# Redesigning a nanobody against an ArnR1-like protein

The target is an ArnR1-like winged helix-turn-helix domain-containing protein from Candidatus Woesearchaeota archaeon.

Target sequence: MTSLEGKDLELFCKTAKTIFKKGHLTFDAILRFIGSKNHRQDRKTLEKLHKLGLIVKHRTDTYELSSIGRMFSMDQCEWFKERK

Starting nanobody, numbered sequentially: QVQLVESGGGSAQPGGSLRLSCAVSGSIKGVAIMGWFRQAPGKQRELVARIYLIVNFTNYADSVKGRFTISRDNGWNTVYLQSNSLKPEDSAVYYCNVVTVKDGGRIEPEYWGQGTQVTVSS

A model of the two together, with the target as the first chain:
Amino acid sequence: MTSLEGKDLELFCKTAKTIFKKGHLTFDAILRFIGSKNHRQDRKTLEKLHKLGLIVKHRTDTYELSSIGRMFSMDQCEWFKERK
Amino acid sequence: QVQLVESGGGSAQPGGSLRLSCAVSGSIKGVAIMGWFRQAPGKQRELVARIYLIVNFTNYADSVKGRFTISRDNGWNTVYLQSNSLKPEDSAVYYCNVVTVKDGGRIEPEYWGQGTQVTVSS
């Protein structure tokens, strides 16, 4: 069983916030909006999020949150909690 | 094809414990979330506890934190809810819930059990 570690969870929460605000985006756009300092490494994490089913790919190589990804972000990501 | 069978409900005194079980039968694939919900008469169904299997994370409703523990049996497709320090407010029908993923996550079928009654004396 693969778990989502602290760094990967933080990247997921930044990604979810970006997709929530901007809509579905390419990996390159996501990396720019979250201010990634290591695109190669952070892209591997985005690919992991896709494999886990937390984000899903559209035909245009853009990504959005899956229903499970949305539920998980609402449960675990600090920016959702601050919205209240 | 997928069937959820709850057991372990019943009556308890305040401060008591019950262990609820949910057996997931059939040829189930792609289980992503397992959880428990409850519904008291005249109230909406509410989340009690949820495991995100794909990321190994557990979330609890505030009202049960520290008293209830959700767990699963490796390889047996059974989810448990250990319910300790029971209060009359915990009286409800408890439902098992499973969410699966198909087609690369584009289809997320949801399954519910029939429920098991938990009654805590007032």
């Amino acid at each position: 069983m693969t778990s989502l570690e602290g760094k990967d969870l933080e990247l997921f929460c930044k990604t979810a916030k970006t997709i929530f605000k901007k809509g579905h985006l390419t990996f390159d756009a996501i990396l720019r909006f979250i201010g990634s300092k290591n695109h190669r490494q952070d892209r591997k994490t985005l690919e992991k999020l896709h494999k886990l089913g937390l984000i899903v790919k559209h035909r245009t190589d853009t990504y959005e949150l899956s229903s499970i990804g949305r539920m998980f972000s609402m449960d675990q990501c600090e920016w959702f909690k601050e919205r209240k | 094809q997928v069937q959820l069978v709850e057991s372990g409900g019943g009556s308890a005194q305040p401060g008591g414990s019950l262990r609820l079980s949910c057996a997931v039968s059939g040829s189930i694939k792609g289980v992503a979330i397992m959880g428990w919900f409850r519904q008291a008469p005249g109230k909406q169904r509410e989340l009690v506890a949820r495991i995100y299997l794909i990321v190994n994370f557990t979330n609890y409703a505030d009202s049960v934190k520290g008293r209830f523990t959700i767990s699963r049996d490796n390889g047996w497709n059974t989810v448990y809810l250990q319910s300790n320090s029971l209060k009359p407010e915990d009286s409800a029908v408890y439902y098992c819930n499973v969410v699966t993923v198909k087609d690369g996550g584009r289809i997320e079928p949801e399954y519910w059990g029939q429920g098991t009654q938990v009654t805590v004396s007032s």

All structures and binding effects here are computed, not measured in a laboratory.

## Round 1: I54R+V55T+T58P

Q: In the binder's CDR2 loop, I54 touches target L54, V55 meets target L4 and F72, and T58 has no steady partner. What does I54R+V55T+T58P do?

A: Predicted affinity rises, making this the running best. R54 hydrogen-bonds to the backbone of target K51 and rests against target L52, T55 adds target L54, and P58's backbone bonds to target Q76. Elsewhere, binder A32, Y52 and V101 gain target I68, while E108 loses its contacts. The new hydrogen bonds may help, though no substitution is isolated.

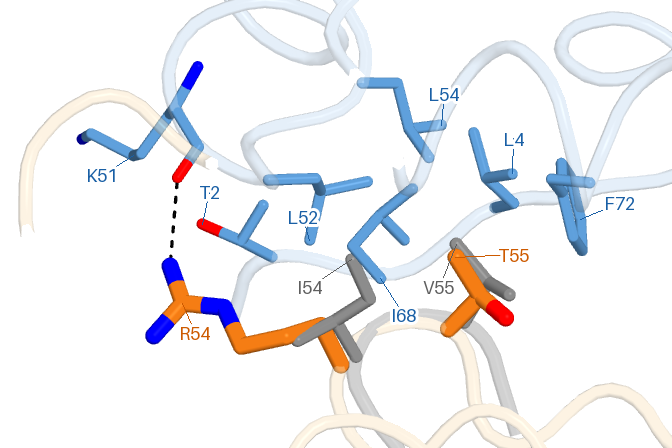
V55T and I54R near target L4, K51, L52 and F72, with old side chains gray, new ones orange and target residues blue. These views use one predicted model apiece and draw its polar contacts as dashes; only those that persist from model to model count as bonds in the text.

## Round 2: R50W+F57M+P58S+R106Q

Q: Binder R50 forms a salt bridge with target D75, F57 touches target L4, L9, F72 and Q76, P58 bonds to Q76, and R106 grazes target S67. How does replacing them go?

A: Predicted affinity falls sharply, and no reliable pose emerges. Losing the salt bridge is one plausible cause.

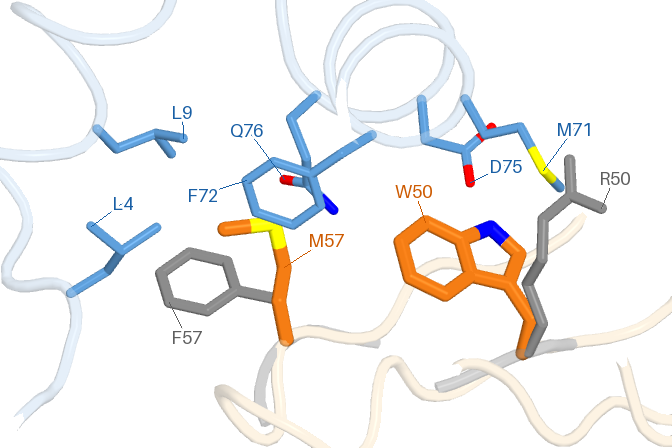
F57M and R50W, overlaid on the earlier pose, near target F72 and D75.

## Round 3: R54Y+T55Y+R106G

Q: Binder R54 engages target K51 and L52, T55 meets target L4, L54 and F72, and R106 skims target S67. What about two tyrosines and a glycine?

A: This is a much poorer predicted binder, with uncertain placement. The rings may be too bulky here.

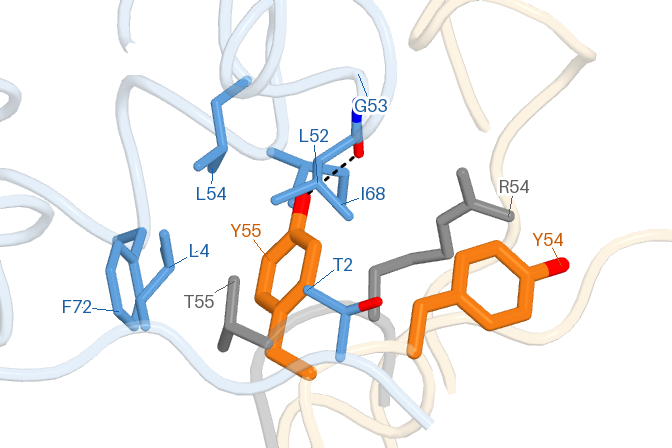
T55Y and R54Y near target L4, L52 and F72.

## Round 4: Y52R+F57L+I107D

Q: Binder Y52 lies against target I68, M71, F72 and D75, hydrogen-bonding to D75 and the M71 backbone. Binder F57 covers the patch around F72, and I107 touches target S67, I68 and M71. What if all three change?

A: The set is predicted to be very damaging and yields no dependable pose. New charges beside a largely nonpolar surface could be responsible.

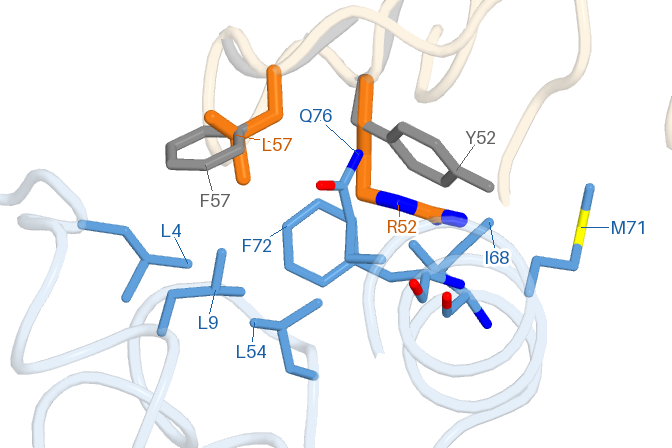
Y52R and F57L, overlaid on the earlier pose, near target M71 and F72.

## Round 5: I33F+P58S+G104F+I107V

Q: Binder I33 and I107 share target I68 and M71, P58 bonds to target Q76, and G104 brushes target V56. How do these substitutions fare?

A: They are expected to reduce affinity greatly. The complex is unresolved, so crowding by the phenylalanines is only a guess.

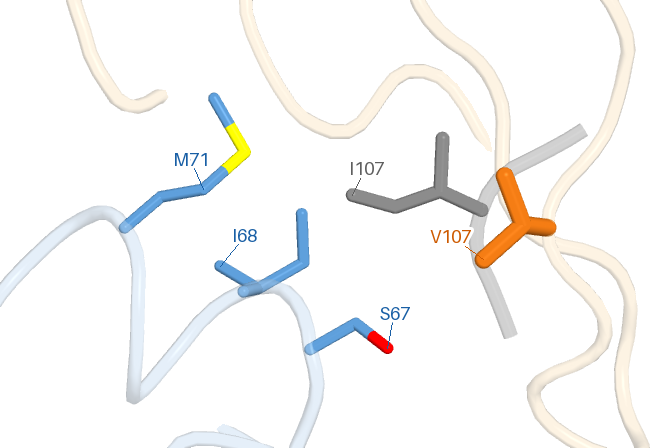
I107V, overlaid on the earlier pose, near target S67, I68 and M71.

## Round 6: A32L+R50N+Y52M+T55S

Q: Binder A32 touches target I68, R50 and Y52 hold target D75, and T55 meets target L4, L54 and F72. What follows their replacement?

A: Predicted affinity falls steeply, leaving no trustworthy pose. Removing both the charge and the hydroxyl that pair with D75 probably contributes.

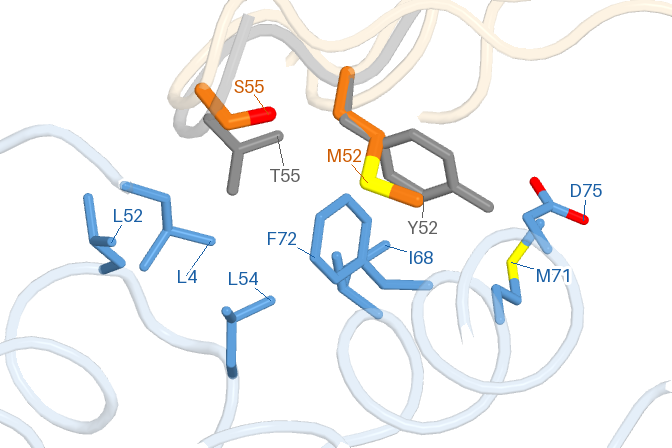
Y52M and T55S, overlaid on the earlier pose, near target F72 and D75.

## Round 7: I33V+M34V+F57T+E108H

Q: Binder I33 touches target I68 and M71, F57 spans target L4, L9, F72 and Q76, and M34 and E108 lack steady partners. What does this set do?

A: It gives a better predicted binder and the new running best. H108 hydrogen-bonds to target S67 and leans on I68. V33 keeps its partners, V34 has none, and T57 retains only F72. The histidine's contacts may offset packing lost at binder positions 55, 57 and 107.

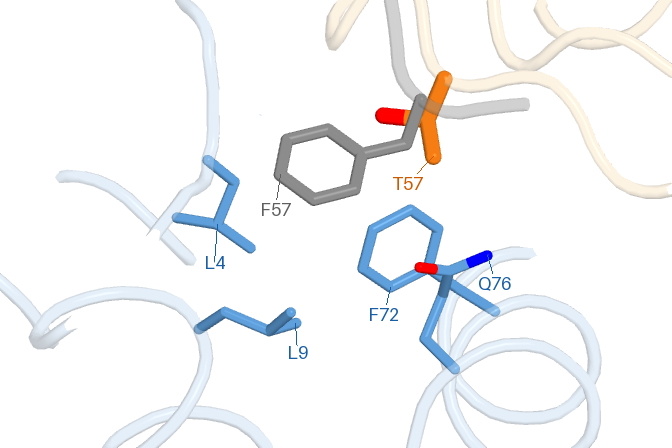
F57T near target L4, L9, F72 and Q76.

## Round 8: V33E+Y52N+N59A

Q: Binder V33 and Y52 sit against target I68 and M71, while Y52 and N59 hydrogen-bond to target D75. What happens when they change together?

A: The result is a far poorer predicted binder that cannot be placed reliably. Likely costs include the missing ring and a charge beside nonpolar residues.

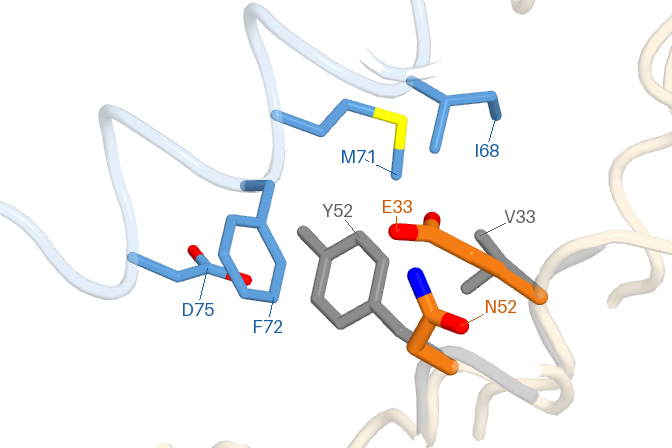
Y52N and V33E, overlaid on the earlier pose, near target I68, M71 and D75.

## Round 9: Y52I+L53F+R54L+T55I

Q: Binder Y52 lies along the target's I68–D75 stretch, L53 grazes target M1, and R54 and T55 share target L52. How does a more hydrophobic CDR2 perform?

A: Predicted affinity falls a long way, with no clear pose. Extra hydrophobicity apparently cannot replace the original shapes and hydrogen bonds.

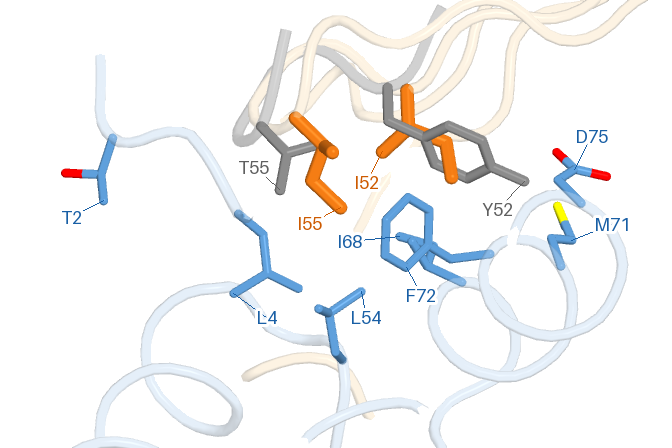
Y52I and T55I near target L4, M71, F72 and D75.

## Round 10: Y52Q

Q: Binder Y52 hydrogen-bonds to target D75 and the backbone of M71 and F72. What does glutamine alone do?

A: It is predicted to be severely damaging, and the pose becomes uncertain. Glutamine can also hydrogen-bond, so tyrosine's rigid ring and reach probably matter.

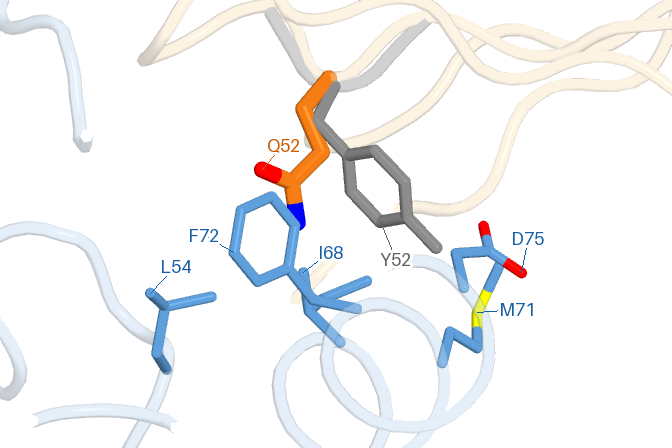
Y52Q, overlaid on the earlier pose, near target M71, F72 and D75.

## Round 11: R50Y+Y52G+T55A+T57I

Q: Binder R50 and Y52 both engage target M71 and D75, while T55 and T57 touch target F72. How does this combination fare?

A: It is expected to reduce affinity heavily, and no convincing complex forms. A tyrosine at position 50 seems unable to make up for what is removed.

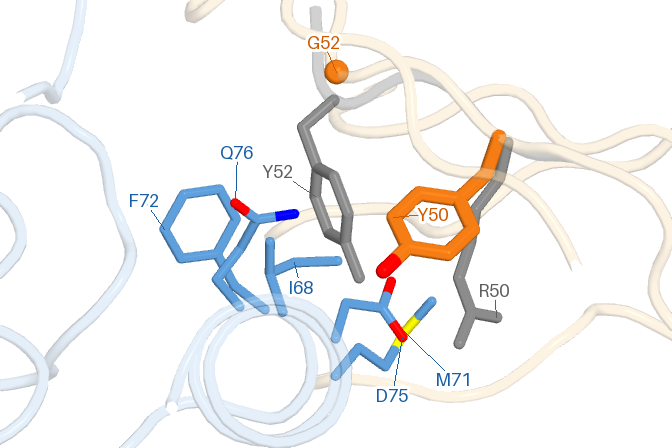
Y52G and R50Y, overlaid on the earlier pose, near target M71 and D75.

## Round 12: L53E+R54Q+N56G+N59L

Q: Binder L53 skims target M1, N56 rests on it, R54 contacts target T2 and L52, and N59 bonds to target D75. What comes of changing them?

A: Predicted affinity falls sharply, without a settled pose. Binder R50 and Y52 remain, suggesting that the surrounding loop also matters.

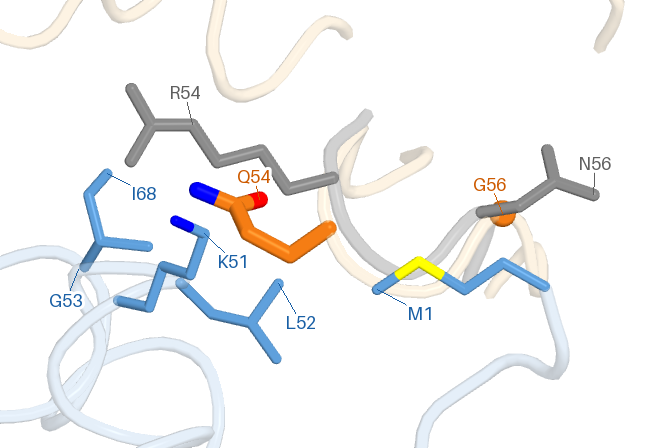
R54Q and N56G near target M1, K51 and L52.

## Round 13: L53D+R54T+V99T+R106D

Q: Binder L53 and R106 lightly brush target M1 and K57 respectively, R54 meets target T2 and L52, and V99 touches target I68. What does a more acidic surface do?

A: It makes a much poorer predicted binder whose position is unclear. Losing R54 or shifting the charge might explain it.

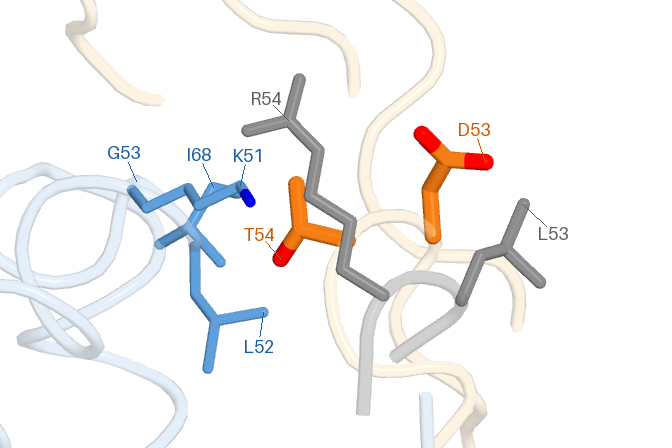
R54T and L53D near target K51, L52 and G53.

## Round 14: T100K+V101T+R106L+I107S

Q: In the binder's CDR3, V101 touches target I68, R106 grazes target K57, and T100 and I107 have no steady partners. What is the effect of these substitutions?

A: They are expected to enhance affinity and join the running best. L106 settles against target V56 and E64, S107's backbone bonds to target S67, T101 keeps I68, and K100 makes no lasting contact. Leucine's nonpolar packing on the target's strands may contribute.

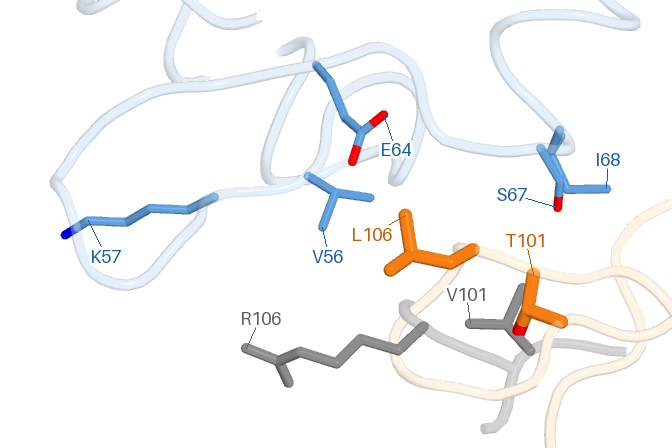
R106L and V101T near target V56, E64 and I68.

## Round 15: P109V

Q: Binder P109 has no steady contact with the target. What does valine do here?

A: Predicted affinity rises, and the running best takes on V109. It has no steady contact either, but binder L106 gains a backbone hydrogen bond to target R70. Removing proline's constraint may let CDR3 sit more favorably.

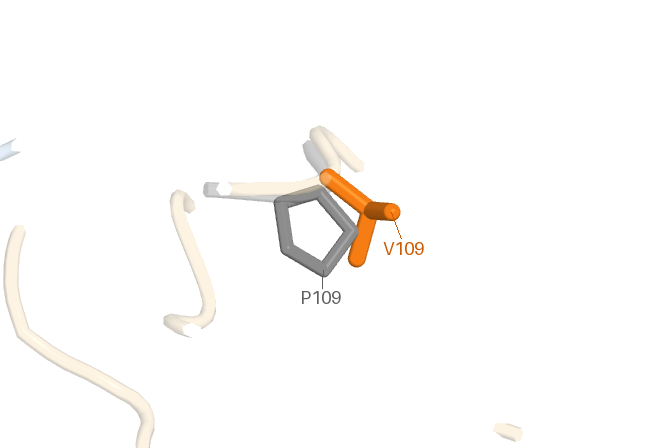
P109V, with no target residue near enough to draw.

## Round 16: Y52T+R54Y+T55D+L106V

Q: Binder Y52 lies on the target helix around M71, R54 and T55 touch target L52, and L106 meets target V56, E64 and R70. How does replacing them turn out?

A: The set is predicted to be highly damaging, with no credible pose. Losing Y52 is a likely cause, though the other substitutions may add to it.

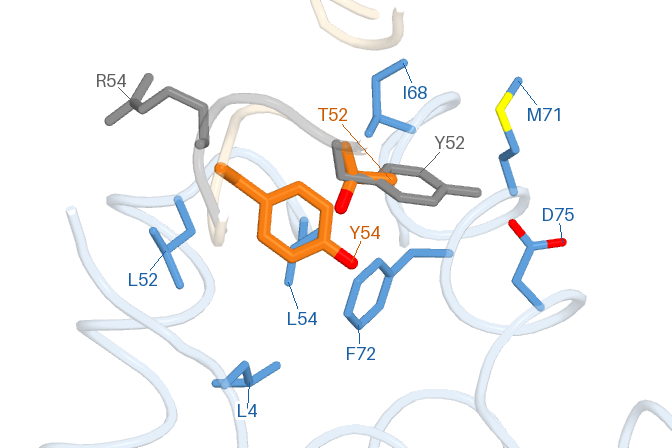
R54Y and Y52T, overlaid on the earlier pose, near target L52, M71 and D75.

## Round 17: Y52F+N56G+N59Y+V99Q

Q: Binder Y52 and N59 hydrogen-bond to target D75, N56 touches target M1, and V99 meets target M71. What does this combination bring?

A: Predicted affinity falls, though less steeply than with other Y52 replacements. F52 keeps the ring's packing but loses its hydrogen bonds, and Y59 touches D75 without bonding. G56 loses M1, while Q99 stays on M71. The ring seems to preserve the pose, with the missing hydrogen bonds a likely cost.

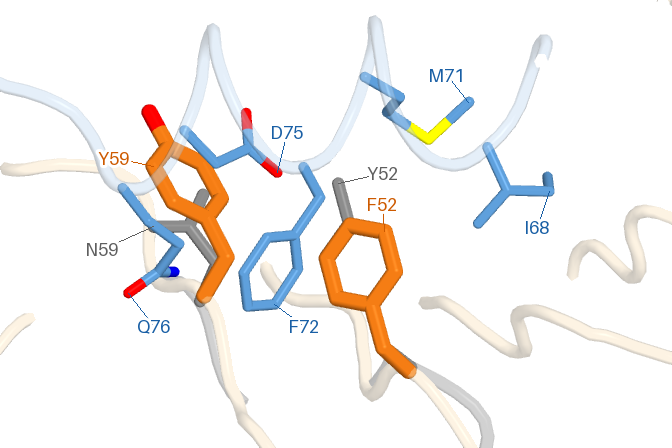
Y52F and N59Y near target M71, F72 and D75.

## Round 18: Y52T

Q: Binder Y52 contacts target I68, M71, F72 and D75. What does threonine do by itself?

A: This is a far poorer predicted binder. The pose shifts, T52 touches target M74 instead, and binder T55 loses target L52. Threonine is probably too short to span the tyrosine's site.

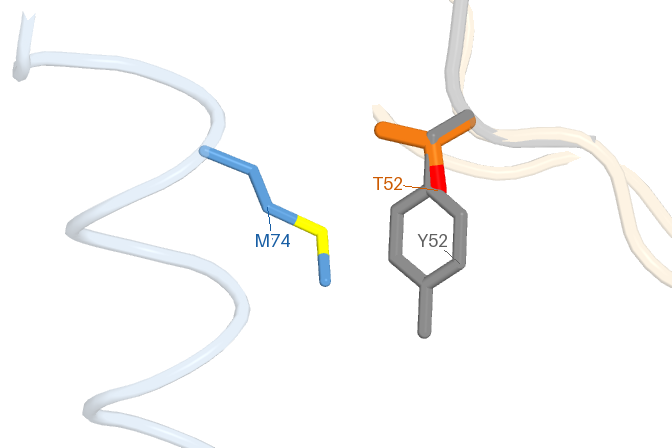
Y52T near target M74, with the old binder overlaid on the new pose.

## Round 19: R50M

Q: Binder R50 rests on target M71 and forms the salt bridge with D75. What about methionine, long but uncharged?

A: It is expected to reduce affinity greatly, and no reliable pose remains. Since this substitution stands alone, it points to the charge pairing as important.

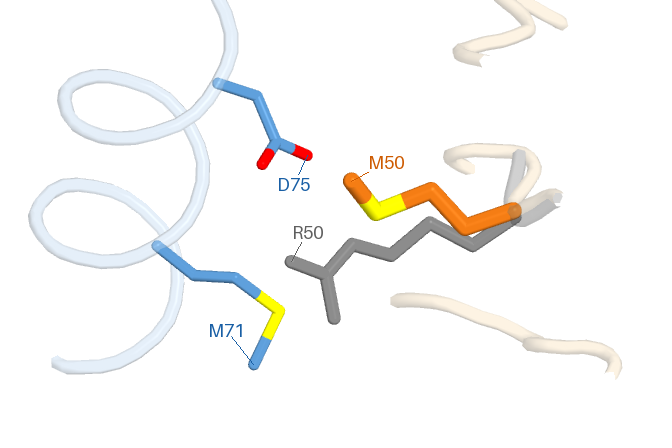
R50M, overlaid on the earlier pose, near target M71 and D75.

## The final design

The overall best carries the substitutions of rounds 1, 7, 14 and 15, and is a far better predicted binder than the start, with a confidently modelled interface.

Final sequence: QVQLVESGGGSAQPGGSLRLSCAVSGSIKGVAVVGWFRQAPGKQRELVARIYLRTNTPNYADSVKGRFTISRDNGWNTVYLQSNSLKPEDSAVYYCNVVKTKDGGLSHVEYWGQGTQVTVSS

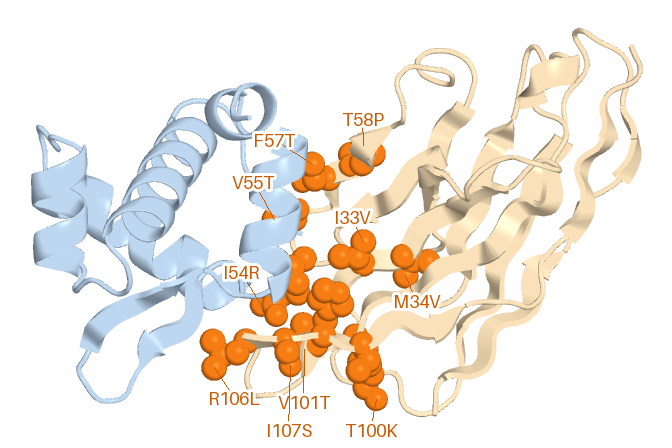
The final complex, with the target pale blue, the binder pale orange and side chains that differ from the start as orange spheres.

## What this target wants

The predictions favor a binder anchored on the target helix bearing I68, M71, F72 and D75. The clearest evidence is for binder Y52, whose ring packs while its hydroxyl hydrogen-bonds, and R50, whose positive charge pairs with D75. Binder N59 adds a polar partner for that aspartate.

Support for the surrounding positions comes mostly from grouped substitutions. On the binder, the predictions favor compact side chains at 32, 33 and 101 against target I68, arginine at 54 reaching the target K51 backbone, and threonines at 55 and 57. In CDR3 they favor leucine at 106 against target V56 and E64, and histidine at 108 bonding to target S67. Valine in place of proline at binder position 109 is predicted to be advantageous on its own, probably through loop shape.

Above all, the predictions argue against removing the binder's tyrosine at 52 or positive charge at 50. More tentatively, they disfavor bulky or acidic side chains at binder positions 33 and 55, which face nonpolar parts of the target.